The target was a carbohydrate-binding domain-containing protein from Eubacteriales: MKVGRIYKIDDFPWGRPDGSPESHAEIEFLEEGIFTILRSNEGNPRCTVTMTNGPVYQDSCMEFFFCPCPEQSIAYYNFELNALGTLYVGFSPDGTRKMSSAVDPAELIGKISVHSHIDRENCFWNVSFLIPYDFIRRRMPDFKGKKQKYITGNFYKCGDYTENPHYAVWNHIDSNIITKPDFHVAKYFGKIEL

The starting binder was a nanobody (VHH) of 117 residues: QVQLVESGGGLVQAGGSLRLSCAASGITVSSFAMAWYRQDPGKQRALVARIYVSGWIYYDDSVKGRFTISRDNAKNTVHLQMNSLKPEDTAVYYCNALSLETARYYWGQGTQVTVSS

The two are predicted to dock like this:
């Protein structure tokens, strides 16, 4: 029995290079946290970053940005993972890239459960991770957990140093306004209902 | 085909202990998020505990400090050690597996735990 909702990461606001992979996200709100699966048919992912909060965007990378309390605040978290499951987590208290900074690794290591799988024979990789509601509440105490009506967010696929650099999004970003690739654009987050 | 078979339930007096076991086939317990749920008559199944591949564990507040979830990768089993049992712990307990790759749930048939006062 399948649970959760599927979000296709299939919009390329800044153009789609030939050979760009197809990717999607699945989300389930569990009793203990937000469970996210990110999957791409990128058969030969670039996998070089191994340090928590390292520059995973340089590798084959998928990302979940979300605003937990959109009726109260534009603050957001960003979770970014390469195909090894190396995790970067940032937080922007005011919804801007300028104020975004990495969360202390001590809050992540042993606290954020991550799973990764690369299947070279079937030409895909995926990562999944659980974001505990208590983790979210450390910076956003108004977050209601499983009782939250909705959050806003977006899902991304990138790979700045891959052989075929690409930038895909779930919820459209107007490239006439955001003229170069930029995922830190909370204005363009889509609604994710529980 | 995935099969989860629970055992270890039964009747126990308040303050006692039980150890539930879940034997898995068709999956490897070390590759799934494994859980125990409970179901009271006329109610939905409620999560009791879940253990993730990383070793991170969730417990419902009502069982923290009394119950321990664990897995034995060599025997492909998951356990729930239930200590200091109370009459309100009486329920059918189900083993559950969550695929971290597909988000699918797999369920066992359940085992009855009855705690008498």
């Amino acid at each position: 029995m399948k649970v959760g909702r599927i979000y296709k990461i299939d919009d390329f606001p800044w153009g789609r290079p030939d050979g760009s992979p197809e990717s999607h996200a699945e989300i389930e709100f569990l009793e203990e946290g937000i469970f996210t699966i990110l999957r791409s048919n990128e058969g030969n992912p670039r996998c070089t970053v191994t340090m928590t909060n390292g520059p995973v965007y340089q590798d084959s990378c998928m990302e979940f940005f979300f605003c937990p309390c959109p009726e109260q605040s534009i603050a957001y978290y960003n979770f970014e993972l390469n195909a090894l499951g190396t995790l970067y987590v940032g937080f922007s208290p005011d919804g801007t890239r300028k104020m975004s900074s990495a969360v202390d690794p001590a809050e992540l290591i042993g606290k954020i459960s991550v799973h990764s799988h690369i299947d070279r024979e079937n030409c895909f990789w995926n990562v999944s991770f659980l974001i505990p509601y208590d983790f979210i509440r450390r910076r956003m105490p108004d977050f209601k957990g499983k009782k939250q009506k909705y959050i806003t967010g977006n899902f991304y696929k990138c790979g700045d140093y891959t052989e075929n650099p690409h930038y895909a999004v779930w919820n459209h970003i107007d490239s006439n306004i955001i003229t170069k690739p930029d995922f830190h654009v909370a204005k363009y987050f889509g609604k994710i209902e529980l | 085909q995935v099969q989860l078979v629970e055992s270890g339930g039964g009747l126990v007096q308040a303050g006692g202990s039980l150890r539930l076991s879940c034997a898995a086939s068709g999956i490897t317990v070390s590759s799934f998020a494994m859980a125990w749920y409970r179901q009271d008559p006329g109610k939905q199944r409620a999560l009791v505990a879940r253990i993730y591949v990383s070793g991170w564990i969730y417990y419902d507040d009502s069982v923290k400090g009394r119950f321990t979830i664990s897995r034995d990768n060599a025997k492909n089993t998951v356990h729930l050690q239930m200590n200091s049992l109370k009459p309100e712990d009486t329920a059918v307990y189900y083993c559950n597996a969550l695929s971290l790759e597909t988000a699918r749930y797999y369920w066992g048939q359940g085992t009855q735990v009855t705690v008498s006062s």

The site lay across several target strands and their adjoining loops. The binder's CDR2 gathered around the target's Glu32, Ser113 and Leu130, while CDR3 lay against Phe35, His115 and His117. Residues are numbered sequentially along each chain, without an antibody numbering scheme. All structures were computed, and every judgment of binding came from a prediction about the interface rather than a measurement. Each trial was made from, and compared with, the best design so far, called the incumbent.

The first trial made the replacement Tyr105→His in CDR3, where the tyrosine had only grazed the target's Met1 and Leu30. The variant came out far ahead in the prediction and became the incumbent. His105 rested against the target's Glu28 and formed a hydrogen bond with it, while the binder's Leu98 gained contact with the target's Phe35. The smaller ring may have let the loop settle closer while still offering a donor to the carboxylate.

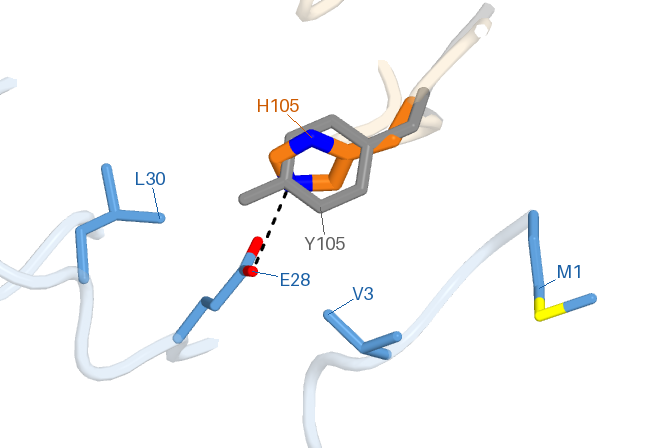
Tyr105→His is shown near target Met1, Val3, Glu28 and Leu30, with the old side chain gray, the new one orange and the target's residues blue. Each close-up shows one of several predicted models, with close polar atoms joined by dashes; some don't hold up in repeat predictions, and the text doesn't count them.

The second trial made Tyr52→Phe in CDR2. The tyrosine had hydrogen-bonded to the target's Glu32 and lain against that residue, Ser113 and Leu130. Predicted binding was greatly reduced, and Tyr52 stayed. Phenylalanine still met Ser113 and Leu130 but no longer engaged Glu32. Since the two side chains differ only by a hydroxyl, its bond to the carboxylate was the likely source of the difference.

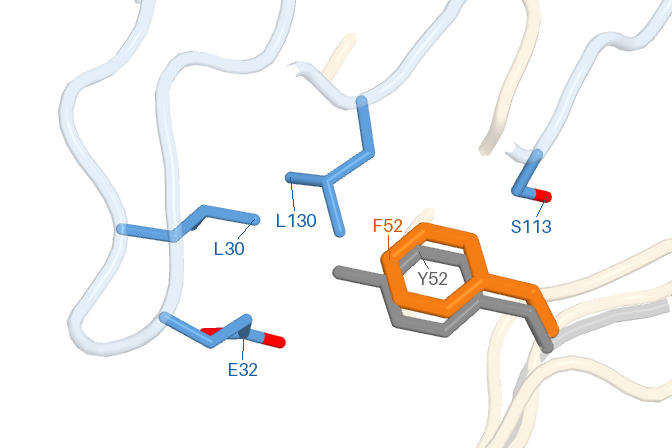
Tyr52→Phe is shown with target Leu30, Glu32, Ser113 and Leu130.

The third trial introduced Ser54→Asp in CDR2, at a serine that had touched and hydrogen-bonded to the target's Ser113. The replacement was predicted to stabilize the complex and was carried forward. Aspartate preserved those contacts and added a hydrogen bond to the backbone of the target's Val114. Nearby, the binder's Trp56 gained a bond to the Lys111 backbone and contact with Ser113, and its Glu101 reached the target's Asn126. A carboxylate is a good acceptor for a backbone amide, and it probably anchored CDR2 more firmly along this strand.

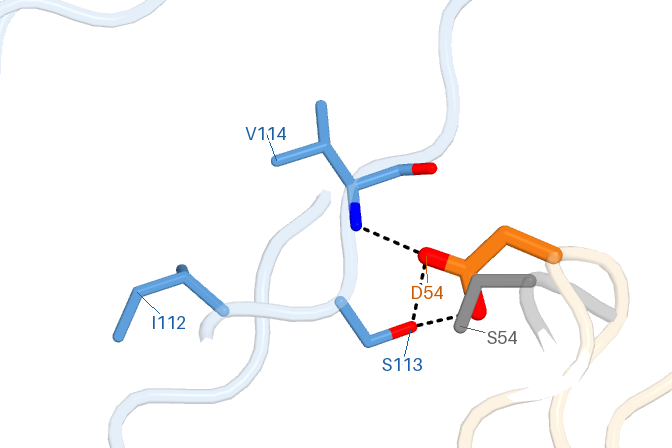
Ser54→Asp is shown with target Ile112, Ser113 and Val114.

The fourth trial made Leu100→Thr in CDR3. Leucine had lain against the target's Phe35 and His115, with its backbone hydrogen-bonded to Ser128. Predicted binding was essentially unchanged, and the incumbent stood. Threonine retained only Phe35, and the neighboring Glu101 lost its hold on the target's His117 and Asn126. However, the binder's Tyr52 now met Phe35 and its Val53 met His115, which may have offset the losses.

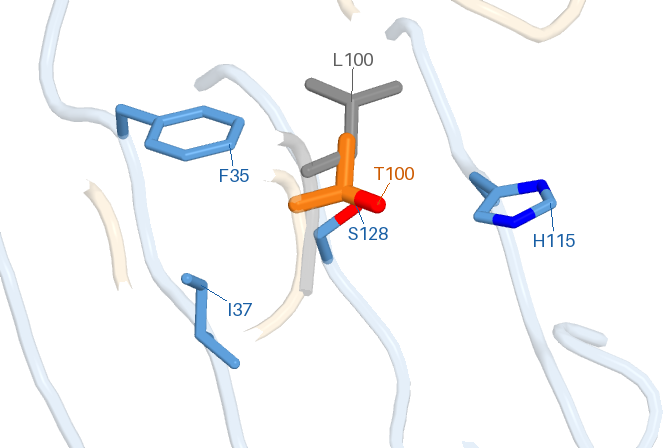
Leu100→Thr is shown with target Phe35, Ile37, His115 and Ser128.

The fifth trial combined Val53→Ser and Trp56→Tyr in CDR2 with the reversions Asp54→Ser and His105→Tyr. Val53 had made no lasting contact. Asp54 had bonded to the target's Ser113 and Val114, and His105 to its Glu28, while Trp56 had bonded to the Lys111 backbone and covered Lys111, Ser113, Leu130 and Pro132. The combination underperformed in silico and was set aside. The bonds to Val114 and Lys111 disappeared, Tyr56 touched only Leu130 and Pro132, Ser53 brushed His115, and the binder's Leu98 left Phe35. No single replacement could be blamed. Tyr105 did bond to Glu28 here, suggesting that histidine's earlier advantage involved fit as well as that bond.

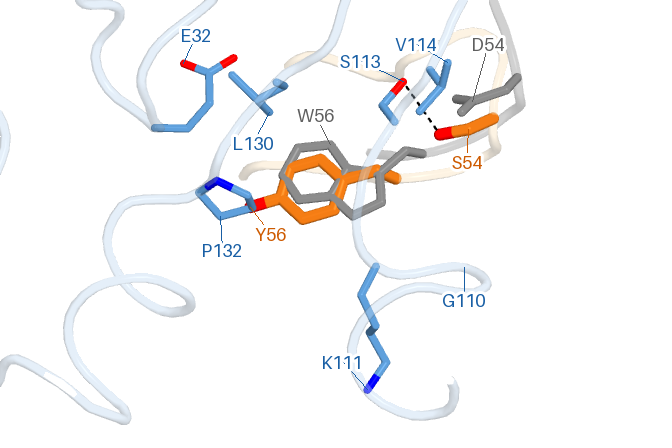
Trp56→Tyr and Asp54→Ser are shown with target residues including Lys111, Ser113, Val114, Leu130 and Pro132.

The sixth trial made Ala33→Ile in CDR1, where alanine had had no consistent partner on the target. The variant came out behind in the prediction, and Ala33 remained. Isoleucine reached the target's Phe35, the binder's Arg50 gained contact with Leu30 and a salt bridge to Glu31, and its Val53 met His115. Against this, Trp56 left the target's Pro132, and the CDR3 hydrogen bonds to Ser128 and His117 were lost. The added bulk may have nudged the binder into a less favorable seating despite the new contacts.

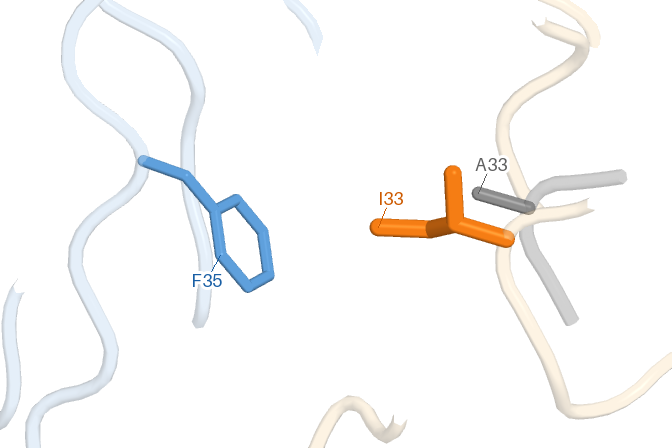
Ala33→Ile is shown with target Phe35.

The seventh trial made Ser99→Ile in CDR3, at a serine in glancing contact with the target's Phe35 and Ile37. The replacement was predicted to destabilize the complex and was dropped. Isoleucine merely skimmed Phe35, and the binder's Glu101 lost its hydrogen bond to the target's His117. That bond had also vanished in the fourth trial without a net cost, so the contacts explained little. A branched side chain may have suited the loop's shape less well.

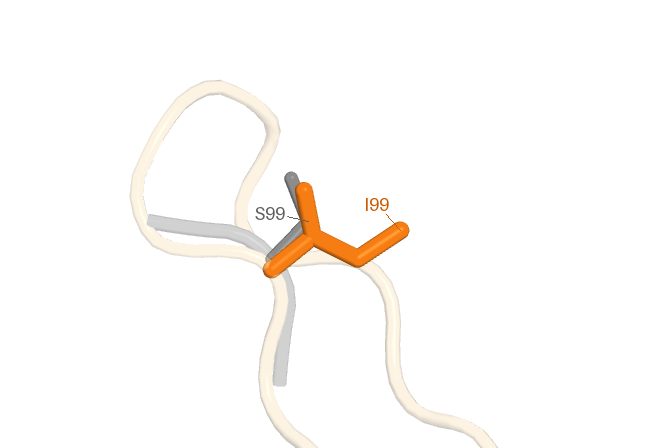
Ser99→Ile is shown with no target residue near enough to be drawn.

The eighth trial joined Tyr52→Thr, Trp56→Leu, Glu101→Asn and Ala103→Glu. In CDR2, Tyr52 had bonded to the target's Glu32, and Trp56 had covered the patch around Lys111 and Leu130. In CDR3, Glu101 had bonded to the target's His115 and His117, and Ala103 had rested on its Glu26. The variant fell far behind in the prediction and was discarded. It could not be placed reliably on the target, so its contacts were unknown. Losing the tyrosine and setting an acid beside Glu26 were plausible liabilities, though neither was isolated here.

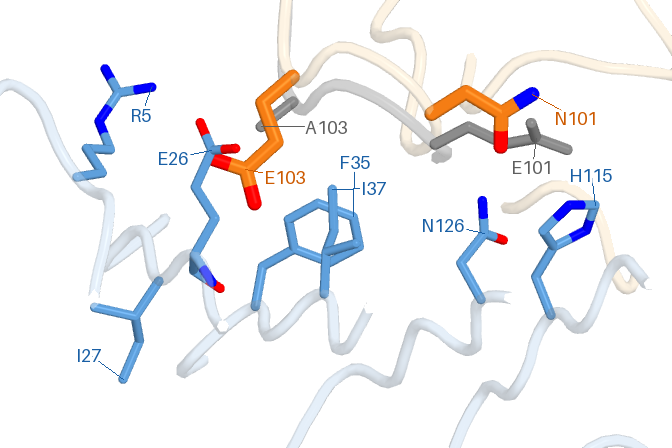
Ala103→Glu and Glu101→Asn are laid onto the incumbent's pose near target residues including Glu26, Phe35, His115 and Asn126.

The ninth trial brought together Tyr52→Arg, Tyr58→Ile, Leu98→Ile and Ser99→Gly. Both tyrosines had engaged the target's Glu32, while Leu98 had leaned on its Phe35 and Ser99 had brushed Phe35 and Ile37. Predicted binding was sharply reduced, and the incumbent was retained. Again no dependable arrangement of the complex emerged. Disturbing the partners of Glu32 and Phe35 at once may have been too much, but the individual effects could not be separated.

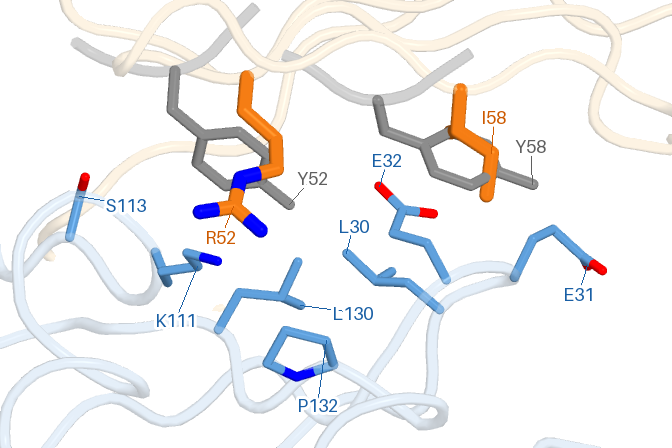
Tyr52→Arg and Tyr58→Ile are shown with target residues including Glu31, Glu32, Ser113 and Leu130.

The tenth trial made Trp56→Ile alone. Tryptophan had bonded to the backbone of the target's Lys111 and spread over Lys111, Ser113, Leu130 and Pro132. The variant performed about equally in silico and was not adopted. Isoleucine gave up the hydrogen bond, Leu130 and Pro132, and lay instead along the target loop from Gly110 to Ser113. One way of packing apparently substituted for the other.

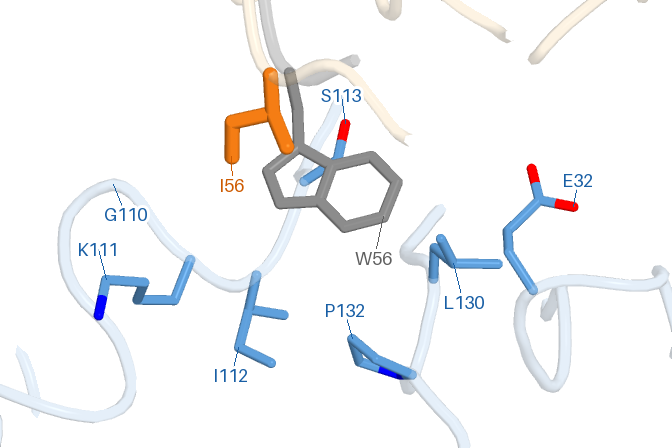
Trp56→Ile is shown with target Glu32, Gly110 to Ser113, Leu130 and Pro132.

The eleventh trial combined Val29→Phe, Ser31→Asp, Trp56→Ile and Glu101→Ile. Val29 and Ser31, in CDR1, had made no persistent contact. Trp56 had covered the target's Lys111 patch, and Glu101 had bonded to His115 and His117 and touched Asn126. The variant outperformed the incumbent in silico, and all four replacements were kept. Asp31 now hydrogen-bonded to the target's His115, while Ile101 lay against His117 and bonded through its backbone to Asn126. Ile56 followed the loop as before, and Phe29 found no regular partner. Because Trp56→Ile alone had been neutral, the gain probably arose from the other replacements or from the combination.

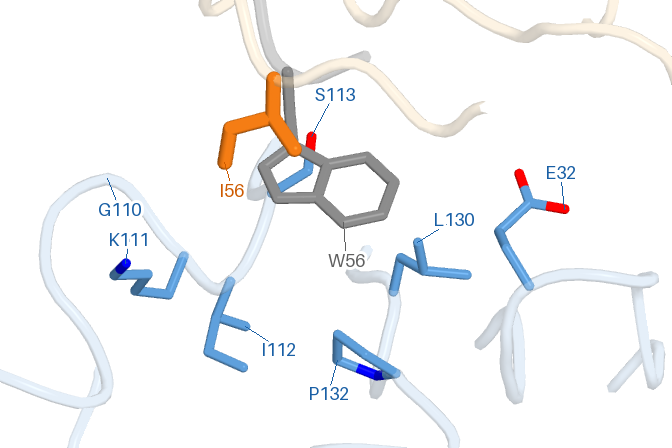
Trp56→Ile is shown beside target residues including Gly110, Lys111, Ile112 and Ser113.

The twelfth trial made Tyr52→Trp, at the tyrosine that had bonded to the target's Glu32 and rested on Ser113 and Leu130. The variant came out about level in the prediction, so tyrosine remained. Tryptophan preserved those interactions and also reached Leu30 and Phe35. Taken with the phenylalanine result, this suggested that an aromatic side chain able to donate a hydrogen bond mattered more than additional surface.

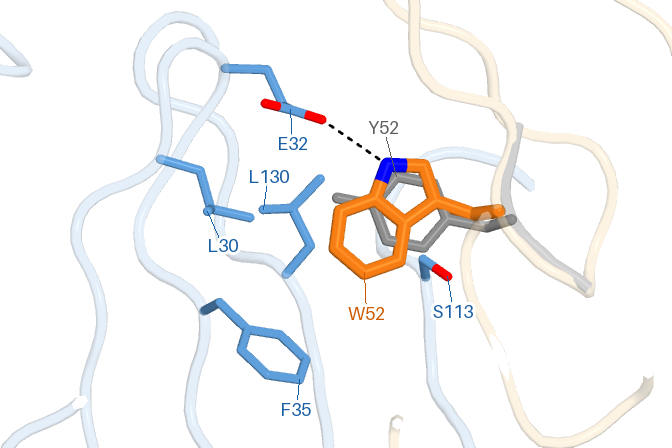
Tyr52→Trp is shown with target Leu30, Glu32, Phe35, Ser113 and Leu130.

The thirteenth trial made Arg50→Thr in CDR2 with Leu98→Gly, Leu100→Glu and Arg104→Ile in CDR3. Arg50 had formed a salt bridge with the target's Glu32, both leucines had pressed on its Phe35, and Arg104 had had no stable contact. The set was predicted to destabilize the complex severely and was rejected. The modelled placement was too uncertain to reveal new contacts. Removing a charge pair while stripping the nonpolar cover from Phe35 was a likely cause, though the share of each replacement was unknown.

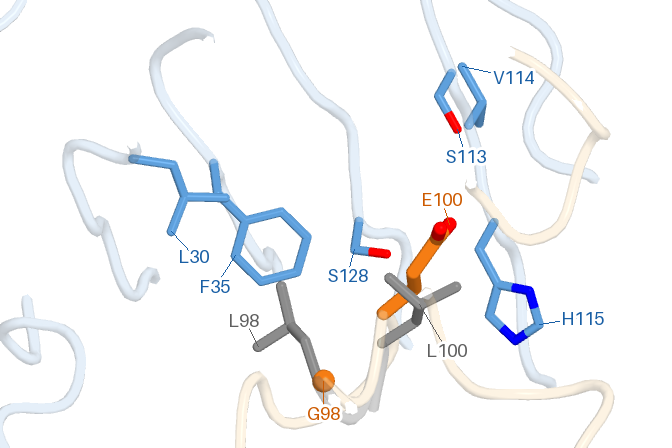
Leu100→Glu and Leu98→Gly are laid onto the incumbent's pose near target residues including Leu30, Phe35, His115 and Ser128.

The fourteenth trial made Asp31→Glu in CDR1, lengthening the acid that had hydrogen-bonded to the target's His115. Predicted binding was about unchanged, and Asp31 was kept. Glutamate only grazed His115 and His117, while the binder's Trp107 gained contact with the target's Met1. Either the aspartate's bond contributed little or the new contact compensated for it.

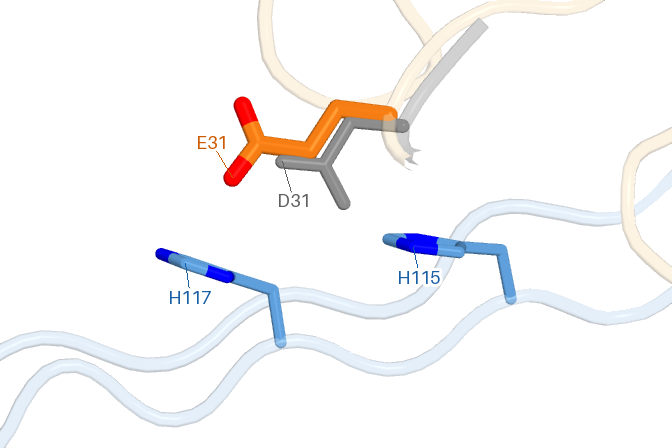
Asp31→Glu is shown with target His115 and His117.

The fifteenth trial made Arg50→Ile, at the arginine that had paired with the target's Glu32. The variant underperformed in silico, and Arg50 stayed. Isoleucine scarcely reached the glutamate. The loss of the salt bridge was the likely reason, since a short nonpolar side chain cannot balance a carboxylate's charge.

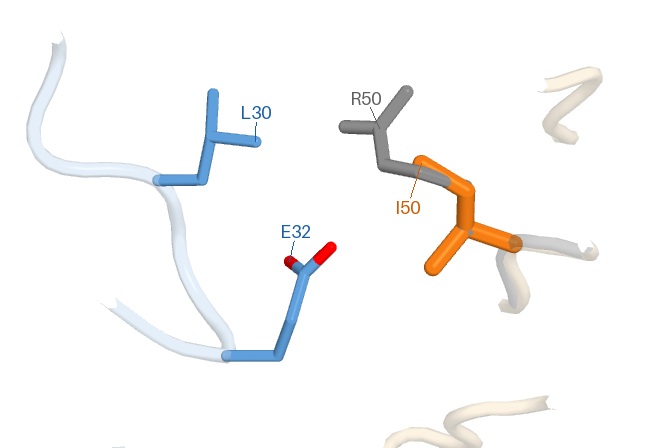
Arg50→Ile is shown with target Leu30 and Glu32.

The best design overall was that of the eleventh trial, whose predicted binding was greatly improved over the start. It carried Val29→Phe, Ser31→Asp, Ser54→Asp, Trp56→Ile, Glu101→Ile and Tyr105→His, and its interface was modelled with confidence.

Its sequence was: QVQLVESGGGLVQAGGSLRLSCAASGITFSDFAMAWYRQDPGKQRALVARIYVDGIIYYDDSVKGRFTISRDNAKNTVHLQMNSLKPEDTAVYYCNALSLITARHYWGQGTQVTVSS

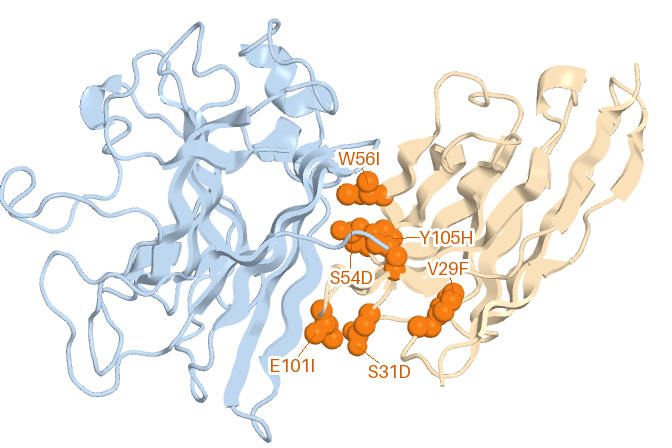
The whole final complex is shown with the target pale blue, the binder pale orange and the side chains that differ from the start as orange spheres.

The predictions favored a binder that met the target's Glu32 with a positive charge at position 50 and an aromatic hydrogen-bond donor, tyrosine or tryptophan, at 52, with Tyr58 alongside. They also favored aspartate at binder position 54, facing Ser113 and the Val114 backbone, and histidine at 105, facing Glu28. Leucines at 98 and 100 covered the target's Phe35, although threonine was tolerated at 100. Position 56 accepted tryptophan or isoleucine, while an acid at 31 and isoleucine at 101 were supported only as part of a combination. The changes to avoid, by these predictions, were removing the charge or the donor directed at Glu32, placing a bulky isoleucine at the small positions 33 or 99, and replacing the partners of Glu32 and Phe35 together.